# Shaping a nanobody against an IPExxxVDY family protein

This site on an IPExxxVDY family protein from Bacteroidota mixes greasy side chains, charged groups and exposed backbone. A binder must cover the greasy parts while compensating each polar group for the water it loses.

Target sequence: MKKVYKLAFEDFDAEEYSLIAIHSGLEAYRLAYFINRELNIRLEKCPKDVAYTVEQGKATFNRYIYEDEVNNAEWNLLENKDTALSTAADTTLFGSSGISVSIYLLPEYKNADYLLKVENAEGVDKAVQLLDGIQHIRAAYTIDTHRLRSKNNLIF

Starting nanobody: QVQLVESGGGPVEAGGSLRLSCAASGRTLSEYNVAWFRQAPGKEREFLSVLSWNGRSSSIADSVKGRFTMSRDPAKITVYLQMNGLKPEDTAVYYCAAAERGIVFGPSPGLGFDDWGQGTQVTVSS

Folding the sequences together gives this model.
Amino acid sequence: MKKVYKLAFEDFDAEEYSLIAIHSGLEAYRLAYFINRELNIRLEKCPKDVAYTVEQGKATFNRYIYEDEVNNAEWNLLENKDTALSTAADTTLFGSSGISVSIYLLPEYKNADYLLKVENAEGVDKAVQLLDGIQHIRAAYTIDTHRLRSKNNLIF
Amino acid sequence: QVQLVESGGGPVEAGGSLRLSCAASGRTLSEYNVAWFRQAPGKEREFLSVLSWNGRSSSIADSVKGRFTMSRDPAKITVYLQMNGLKPEDTAVYYCAAAERGIVFGPSPGLGFDDWGQGTQVTVSS
Repeated sequence: MKKVYKLAFEDFDAEEYSLIAIHSGLEAYRLAYFINRELNIRLEKCPKDVAYTVEQGKATFNRYIYEDEVNNAEWNLLENKDTALSTAADTTLFGSSGISVSIYLLPEYKNADYLLKVENAEGVDKAVQLLDGIQHIRAAYTIDTHRLRSKNNLIF
Repeated sequence: QVQLVESGGGPVEAGGSLRLSCAASGRTLSEYNVAWFRQAPGKEREFLSVLSWNGRSSSIADSVKGRFTMSRDPAKITVYLQMNGLKPEDTAVYYCAAAERGIVFGPSPGLGFDDWGQGTQVTVSS
């Protein structure tokens, strides 16, 4: 009855995942390696990136995934930024106004290099503690998803 | 792209409830994130809620939080929108949309989706 008794609509619909911001200059595959070692998980590069279309252009974000079948949990390490060519109706010449724009999966946290989304997992507070111990992670902290304007971007 | 058929709308008294259904003809939605939108006359289409393909994650607009809930049937053939405490302001045509897993619906309602169905009309009388 413990977790099941929280059936109030407001509480139930909001908290099926936790979100951790990670500030690191490491390339994604290097970061995933250190996270795997310290957290004892097995993030693997997902062949299919997260795709996101906005008026400014189309972005894809590299994705590393770990399915923890024992705990019925899913971990996703995501890049927060992609640089894309502007989607313009301007069709002058090949290579014309190809202006680069930065597109963020979570624009409210554009300074975060990575996001770690954890579905249906226990011990997220412990995960943040372990991430703080990794060399080359400048900061790791939980994001309050209830206050995000871009929370739809986290449903992929 | 997947074309979806909405149903379950109709007239309802203020304070009442309705459950809308969303299904793809002849296939499951097991690999699709599904979202609900609505459009009142003379207004822009408004995002309401999205439920992930695996059912583990969702998002809901502040305007309907606490009143609207999404769910899936166990076979993942049908996605539902349960609407409680309906108000005259909820009068609109309701639409569902699907995106393959890995594709985000984005901040603008329906950006990148051209194939909206007919929708289902919800009319809330005062």

Numbering runs sequentially along each chain, without an antibody numbering scheme. All structures and outcomes here are computed, and none has been tested by experiment. Each step mutates the baseline, the best nanobody so far.

## Step 1

Problem: Binder Ser58, in CDR2, grazes target Asp13, Tyr17 and Ile155. What does Ser58Thr do?

Solution: The predicted effect is negative. Threonine makes only glancing contacts, and binder Arg56 loses its salt bridge to target Glu67. Despite gains elsewhere, the added branch may unsettle the loop.

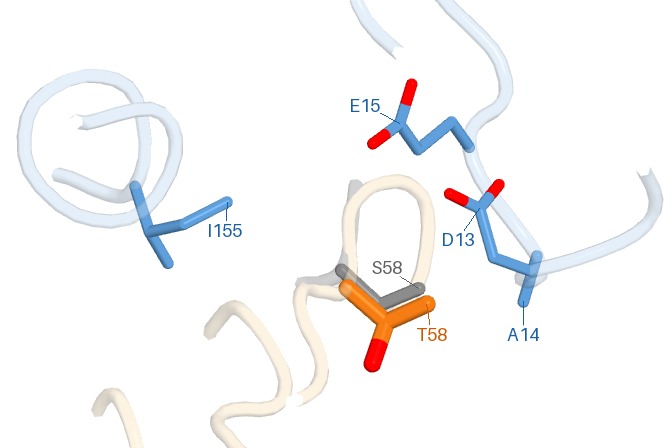
Ser58Thr near target Asp13, Ala14, Glu15 and Ile155, with the old side chain gray, the new one orange and target residues blue. These views use one predicted model apiece and draw its polar contacts as dashes; the text counts only contacts that most of the models share.

## Step 2

Problem: In CDR3, binder Val104 hydrogen-bonds backbone to backbone with target Ala51 and packs against Tyr52 and Asn153. Binder Phe113 has no steady contact. How do Val104Ala and Phe113Tyr fare together?

Solution: The pair outperforms in silico and becomes the baseline. Ala104 keeps the backbone bond and the target Asn153 contact but leaves Tyr52, while Tyr113 finds no steady partner. The contacts do not explain the gain, and neither mutation can claim it alone.

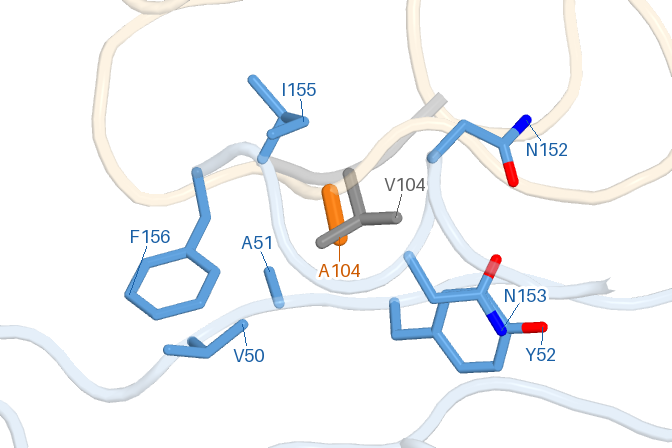
Val104Ala beside target Ala51, Tyr52 and Asn153.

## Step 3

Problem: Binder Ala104 bonds to target Ala51 and packs against Asn153, while binder Gly106 brushes Tyr52, Thr53, Asn152 and Asn153. What follows from Ala104Pro with Gly106Pro?

Solution: This is a far poorer predicted binder. The pose shifts, with Pro104 against target Val50 and Pro106 against Tyr52. Binder positions 102 and 104 both lose their backbone bonds to target Ala51. Proline has no amide hydrogen to donate, which probably disrupts this pairing.

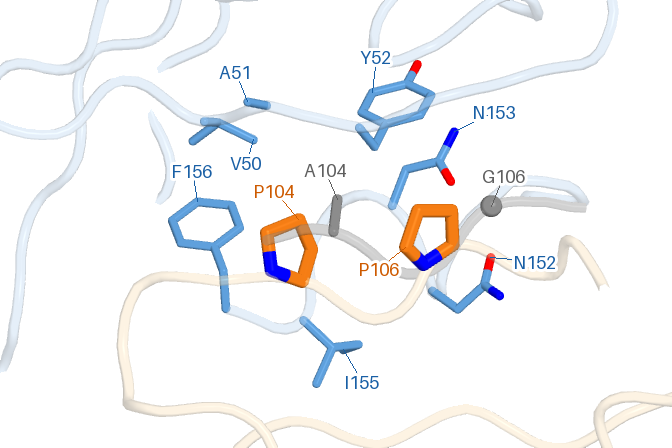
Ala104Pro and Gly106Pro near target Val50, Ala51 and Tyr52.

## Step 4

Problem: Binder Ser59, in CDR2, rests against target Lys151 and Asn152. What does Ser59Thr change?

Solution: It gives a better predicted binder and is carried forward. Thr59 packs against target Lys151 and Ile155 and hydrogen-bonds to Asn152, which also gains a backbone bond with binder Gly106. Threonine likely suits this mixed patch by offering both a methyl and a hydroxyl.

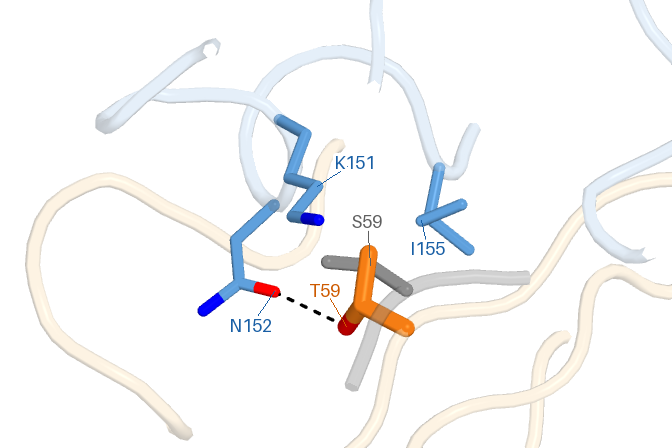
Ser59Thr with target Lys151, Asn152 and Ile155.

## Step 5

Problem: Binder Ser57 packs against target Tyr17 and hydrogen-bonds to Lys117 and Glu119. Binder Gly106 bonds to the backbone of target Asn152. How do Ser57Phe and Gly106Leu compare?

Solution: They underperform badly in silico, yielding no reliable pose. Phenylalanine cannot replace serine's hydroxyl between two charged partners, a plausible cause, though leucine may contribute.

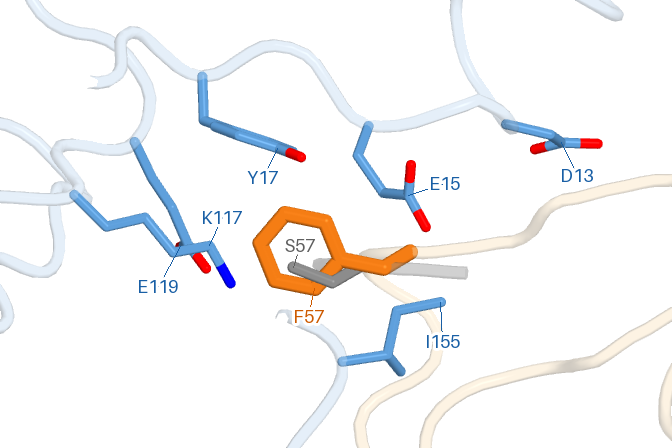
Ser57Phe near target Tyr17, Lys117 and Glu119.

## Step 6

Problem: Binder Leu111, in CDR3, lies against target Thr53, Val54 and Glu55. What happens with Leu111Tyr?

Solution: The predicted effect is strongly negative. Tyrosine touches the same residues, but binder Asn54 loses its hydrogen bond to target Glu119, and binder Glu100 its salt bridge to target Lys48. The rigid ring may nudge the nanobody out of alignment.

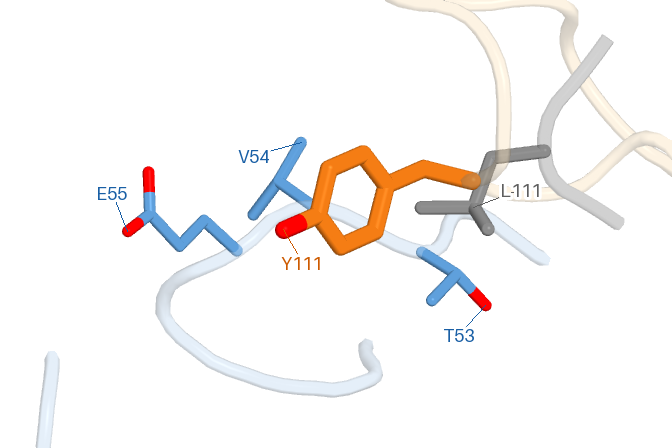
Leu111Tyr against target Thr53, Val54 and Glu55.

## Step 7

Problem: Binder Pro109, in CDR3, only skims target Asn152. What does Pro109Tyr bring?

Solution: The prediction is essentially unchanged, so the baseline stays. Tyrosine also just skims that residue, suggesting a peripheral position.

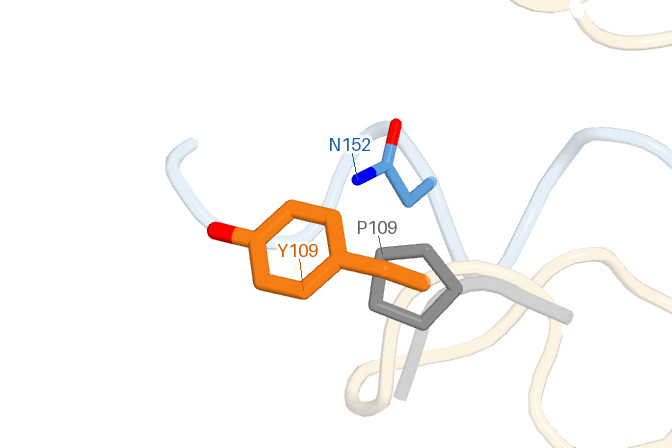
Pro109Tyr near target Asn152.

## Step 8

Problem: Binder Leu111 still contacts target Thr53, Val54 and Glu55. How does Leu111Arg fare?

Solution: It performs about equally in silico and is not adopted. Arginine packs against target Thr53 and Val54 without forming a salt bridge to Glu55. Its flexible stem may stand in for leucine more easily than a ring can.

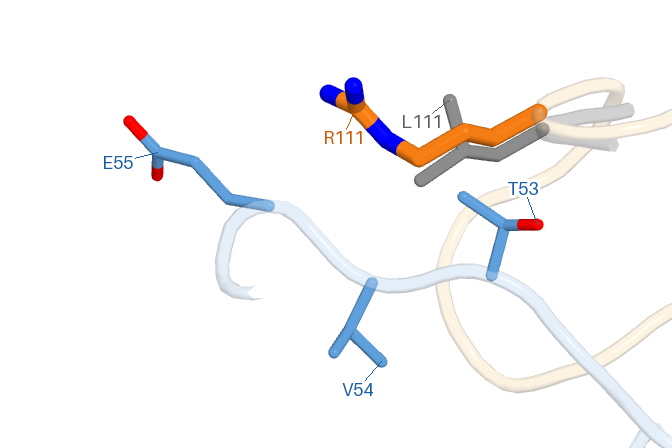
Leu111Arg beside target Thr53, Val54 and Glu55.

## Step 9

Problem: Binder Ala104 pairs with the backbone of target Ala51. Binder Phe105 pairs with that of target Ile155 and packs against Asn152. What comes of Ala104Pro with Phe105Leu?

Solution: A much poorer predicted binder results, with no dependable pose. Proline again removes a backbone donor, the likely problem, but losing the aromatic ring could matter too.

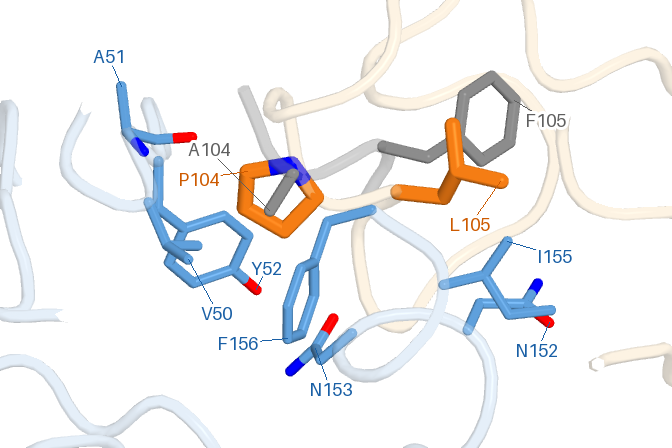
Ala104Pro and Phe105Leu near target Ala51, Asn152 and Ile155.

## Step 10

Problem: Binder Arg101, in CDR3, forms a salt bridge with target Glu67 near the like-charged Arg63. Binder Gly106 bonds to target Asn152. What do Arg101Pro and Gly106Leu do?

Solution: The predicted effect is severely negative, and no convincing pose emerges. Proline removes the charge and restricts the loop. Leucine at 106 also appeared in step 5, so either mutation could be responsible.

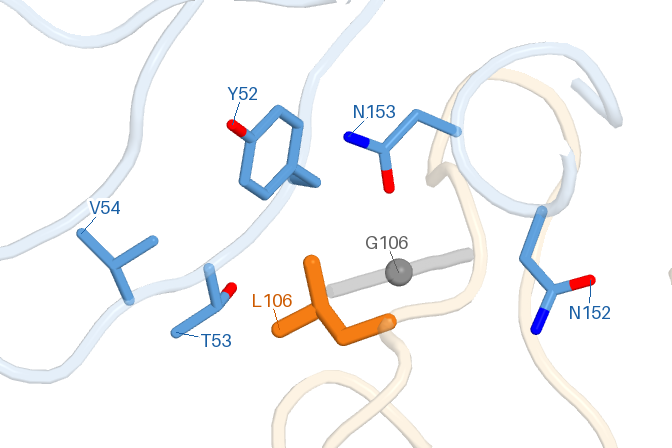
Gly106Leu near target Tyr52, Asn152 and Asn153.

## Step 11

Problem: Binder Thr59 packs against target Lys151 and Ile155 and hydrogen-bonds to Asn152, while binder Arg101 pairs with target Glu67. How do Thr59Val and Arg101Gly fare?

Solution: This variant underperforms in silico. Valine keeps the packing without the hydrogen bond, and glycine gives up the salt bridge, merely grazing target Lys48 and Phe156. Either polar loss could explain the decline.

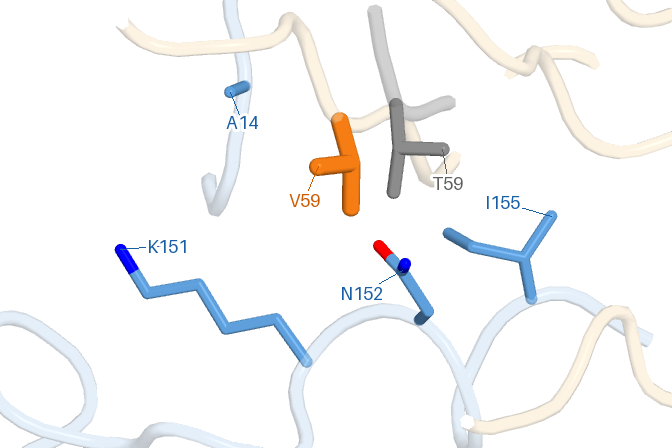
Thr59Val with target Lys151, Asn152 and Ile155.

## Step 12

Problem: Binder Ala104 and Gly106 make backbone bonds with target Ala51 and Asn152, respectively. What is the effect of Ala104Met with Gly106His?

Solution: The predicted effect is positive, and this becomes the baseline. Met104 keeps its backbone bond and packs against target Val50, Tyr52, Phe61, Leu105 and Asn153. His106 trades its backbone bond for packing on target Tyr52. Unbranched methionine plausibly reaches a hydrophobic patch that alanine and valine cannot, although the two mutations' contributions remain unseparated.

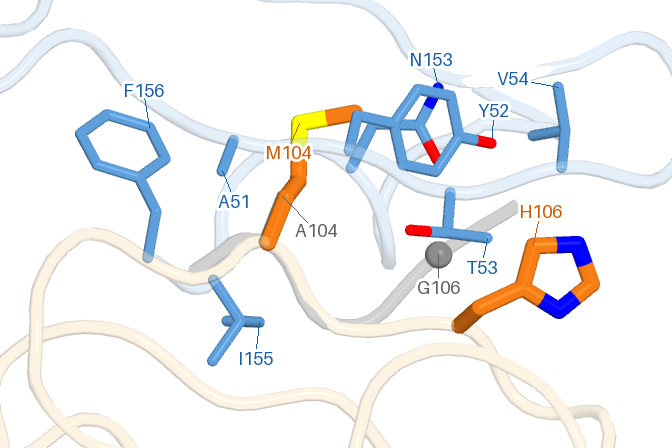
Ala104Met and Gly106His near target Ala51, Tyr52 and Asn153.

## Step 13

Problem: Binder Ser58 lightly touches target Asp13, Ala14, Lys151 and Ile155. What does Ser58Pro do?

Solution: It underperforms sharply in silico, with no trustworthy pose. As with threonine, the likely issue is local shape, since this serine sits between two binder residues that hydrogen-bond to the target.

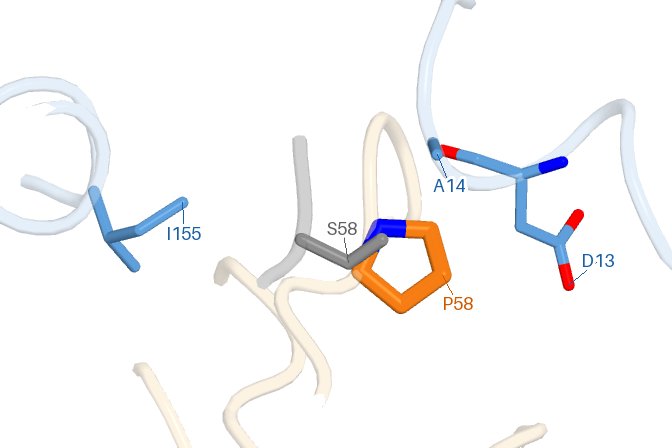
Ser58Pro laid onto the baseline's pose, near target Asp13, Ala14 and Ile155.

## Step 14

Problem: Binder Thr59 packs against target Lys151, Asn152 and Ile155, hydrogen-bonding to Asn152. Binder Ile103, in CDR3, brushes target Ala51, Ile155 and Phe156. What follows from Thr59Ile with Ile103Asn?

Solution: The result is a far poorer predicted binder. Ile59 keeps the packing but loses the hydrogen bond, and Asn103 makes only faint contacts. Binder Arg56 also loses a salt bridge to target Glu16. The missing hydroxyl is again suspect, though a polar residue near greasy neighbours may add to the cost.

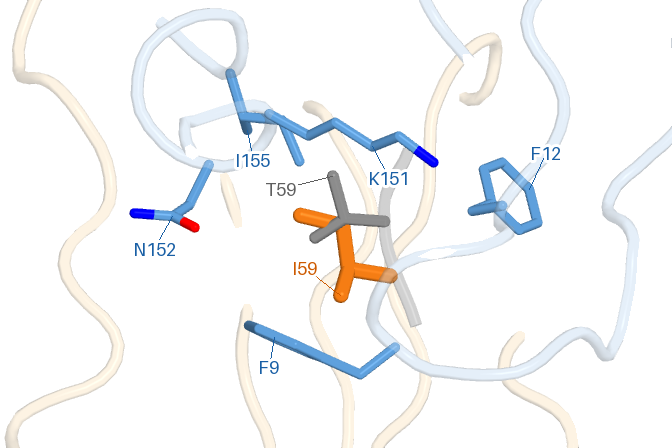
Thr59Ile with target Lys151, Asn152 and Ile155.

## Step 15

Problem: Binder Asn33, in CDR1, packs against target Ile155 and Phe156, and binder Gly112, in CDR3, grazes target Thr53. How do Asn33Pro and Gly112Leu fare?

Solution: The predicted effect is heavily negative, leaving no credible pose. Both mutations restrict the backbone, so either might distort its loop.

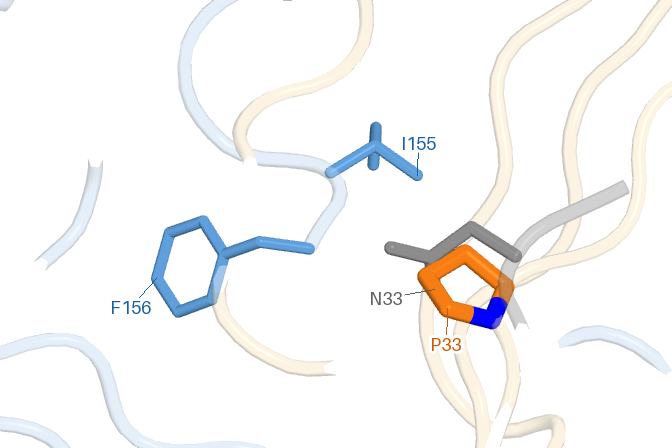
Asn33Pro beside target Ile155 and Phe156.

## What this target wants

The best design comes from step 12. It carries Ser59Thr, Val104Met, Gly106His and Phe113Tyr, and is a far better predicted binder than the start, with a confidently modelled interface.

Final sequence: QVQLVESGGGPVEAGGSLRLSCAASGRTLSEYNVAWFRQAPGKEREFLSVLSWNGRSSTIADSVKGRFTMSRDPAKITVYLQMNGLKPEDTAVYYCAAAERGIMFHPSPGLGYDDWGQGTQVTVSS

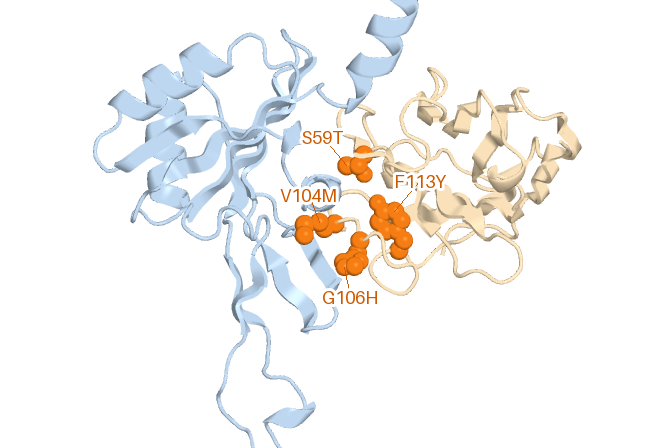
The final complex, with the target pale blue, the binder pale orange and side chains that differ from the start as orange spheres.

The predictions favor a CDR3 whose backbone pairs with the target: binder Gly102 and Met104 with target Ala51, and binder Phe105 with target Ile155. They favor methionine's long, flexible side chain at binder position 104 together with histidine at 106, both against target Tyr52.

In CDR2, they favor small hydroxyl-bearing residues: Thr59 for target Asn152 and Ile155, Ser57 for target Lys117, and an unchanged Ser58. Binder Arg56 and Arg101 meet target glutamates, binder Asn54 bonds to target Glu119, and binder Asn33 covers the target's C-terminal residues. Binder position 109 tolerates tyrosine, and 111 accepts leucine or arginine.

The predictions disfavor threonine or proline at binder position 58 and tyrosine at 111. On weaker evidence from paired mutations, they also argue against proline in the contact loops, leucine at 106, phenylalanine at 57, and losing the hydroxyl at 59 or the charge at 101.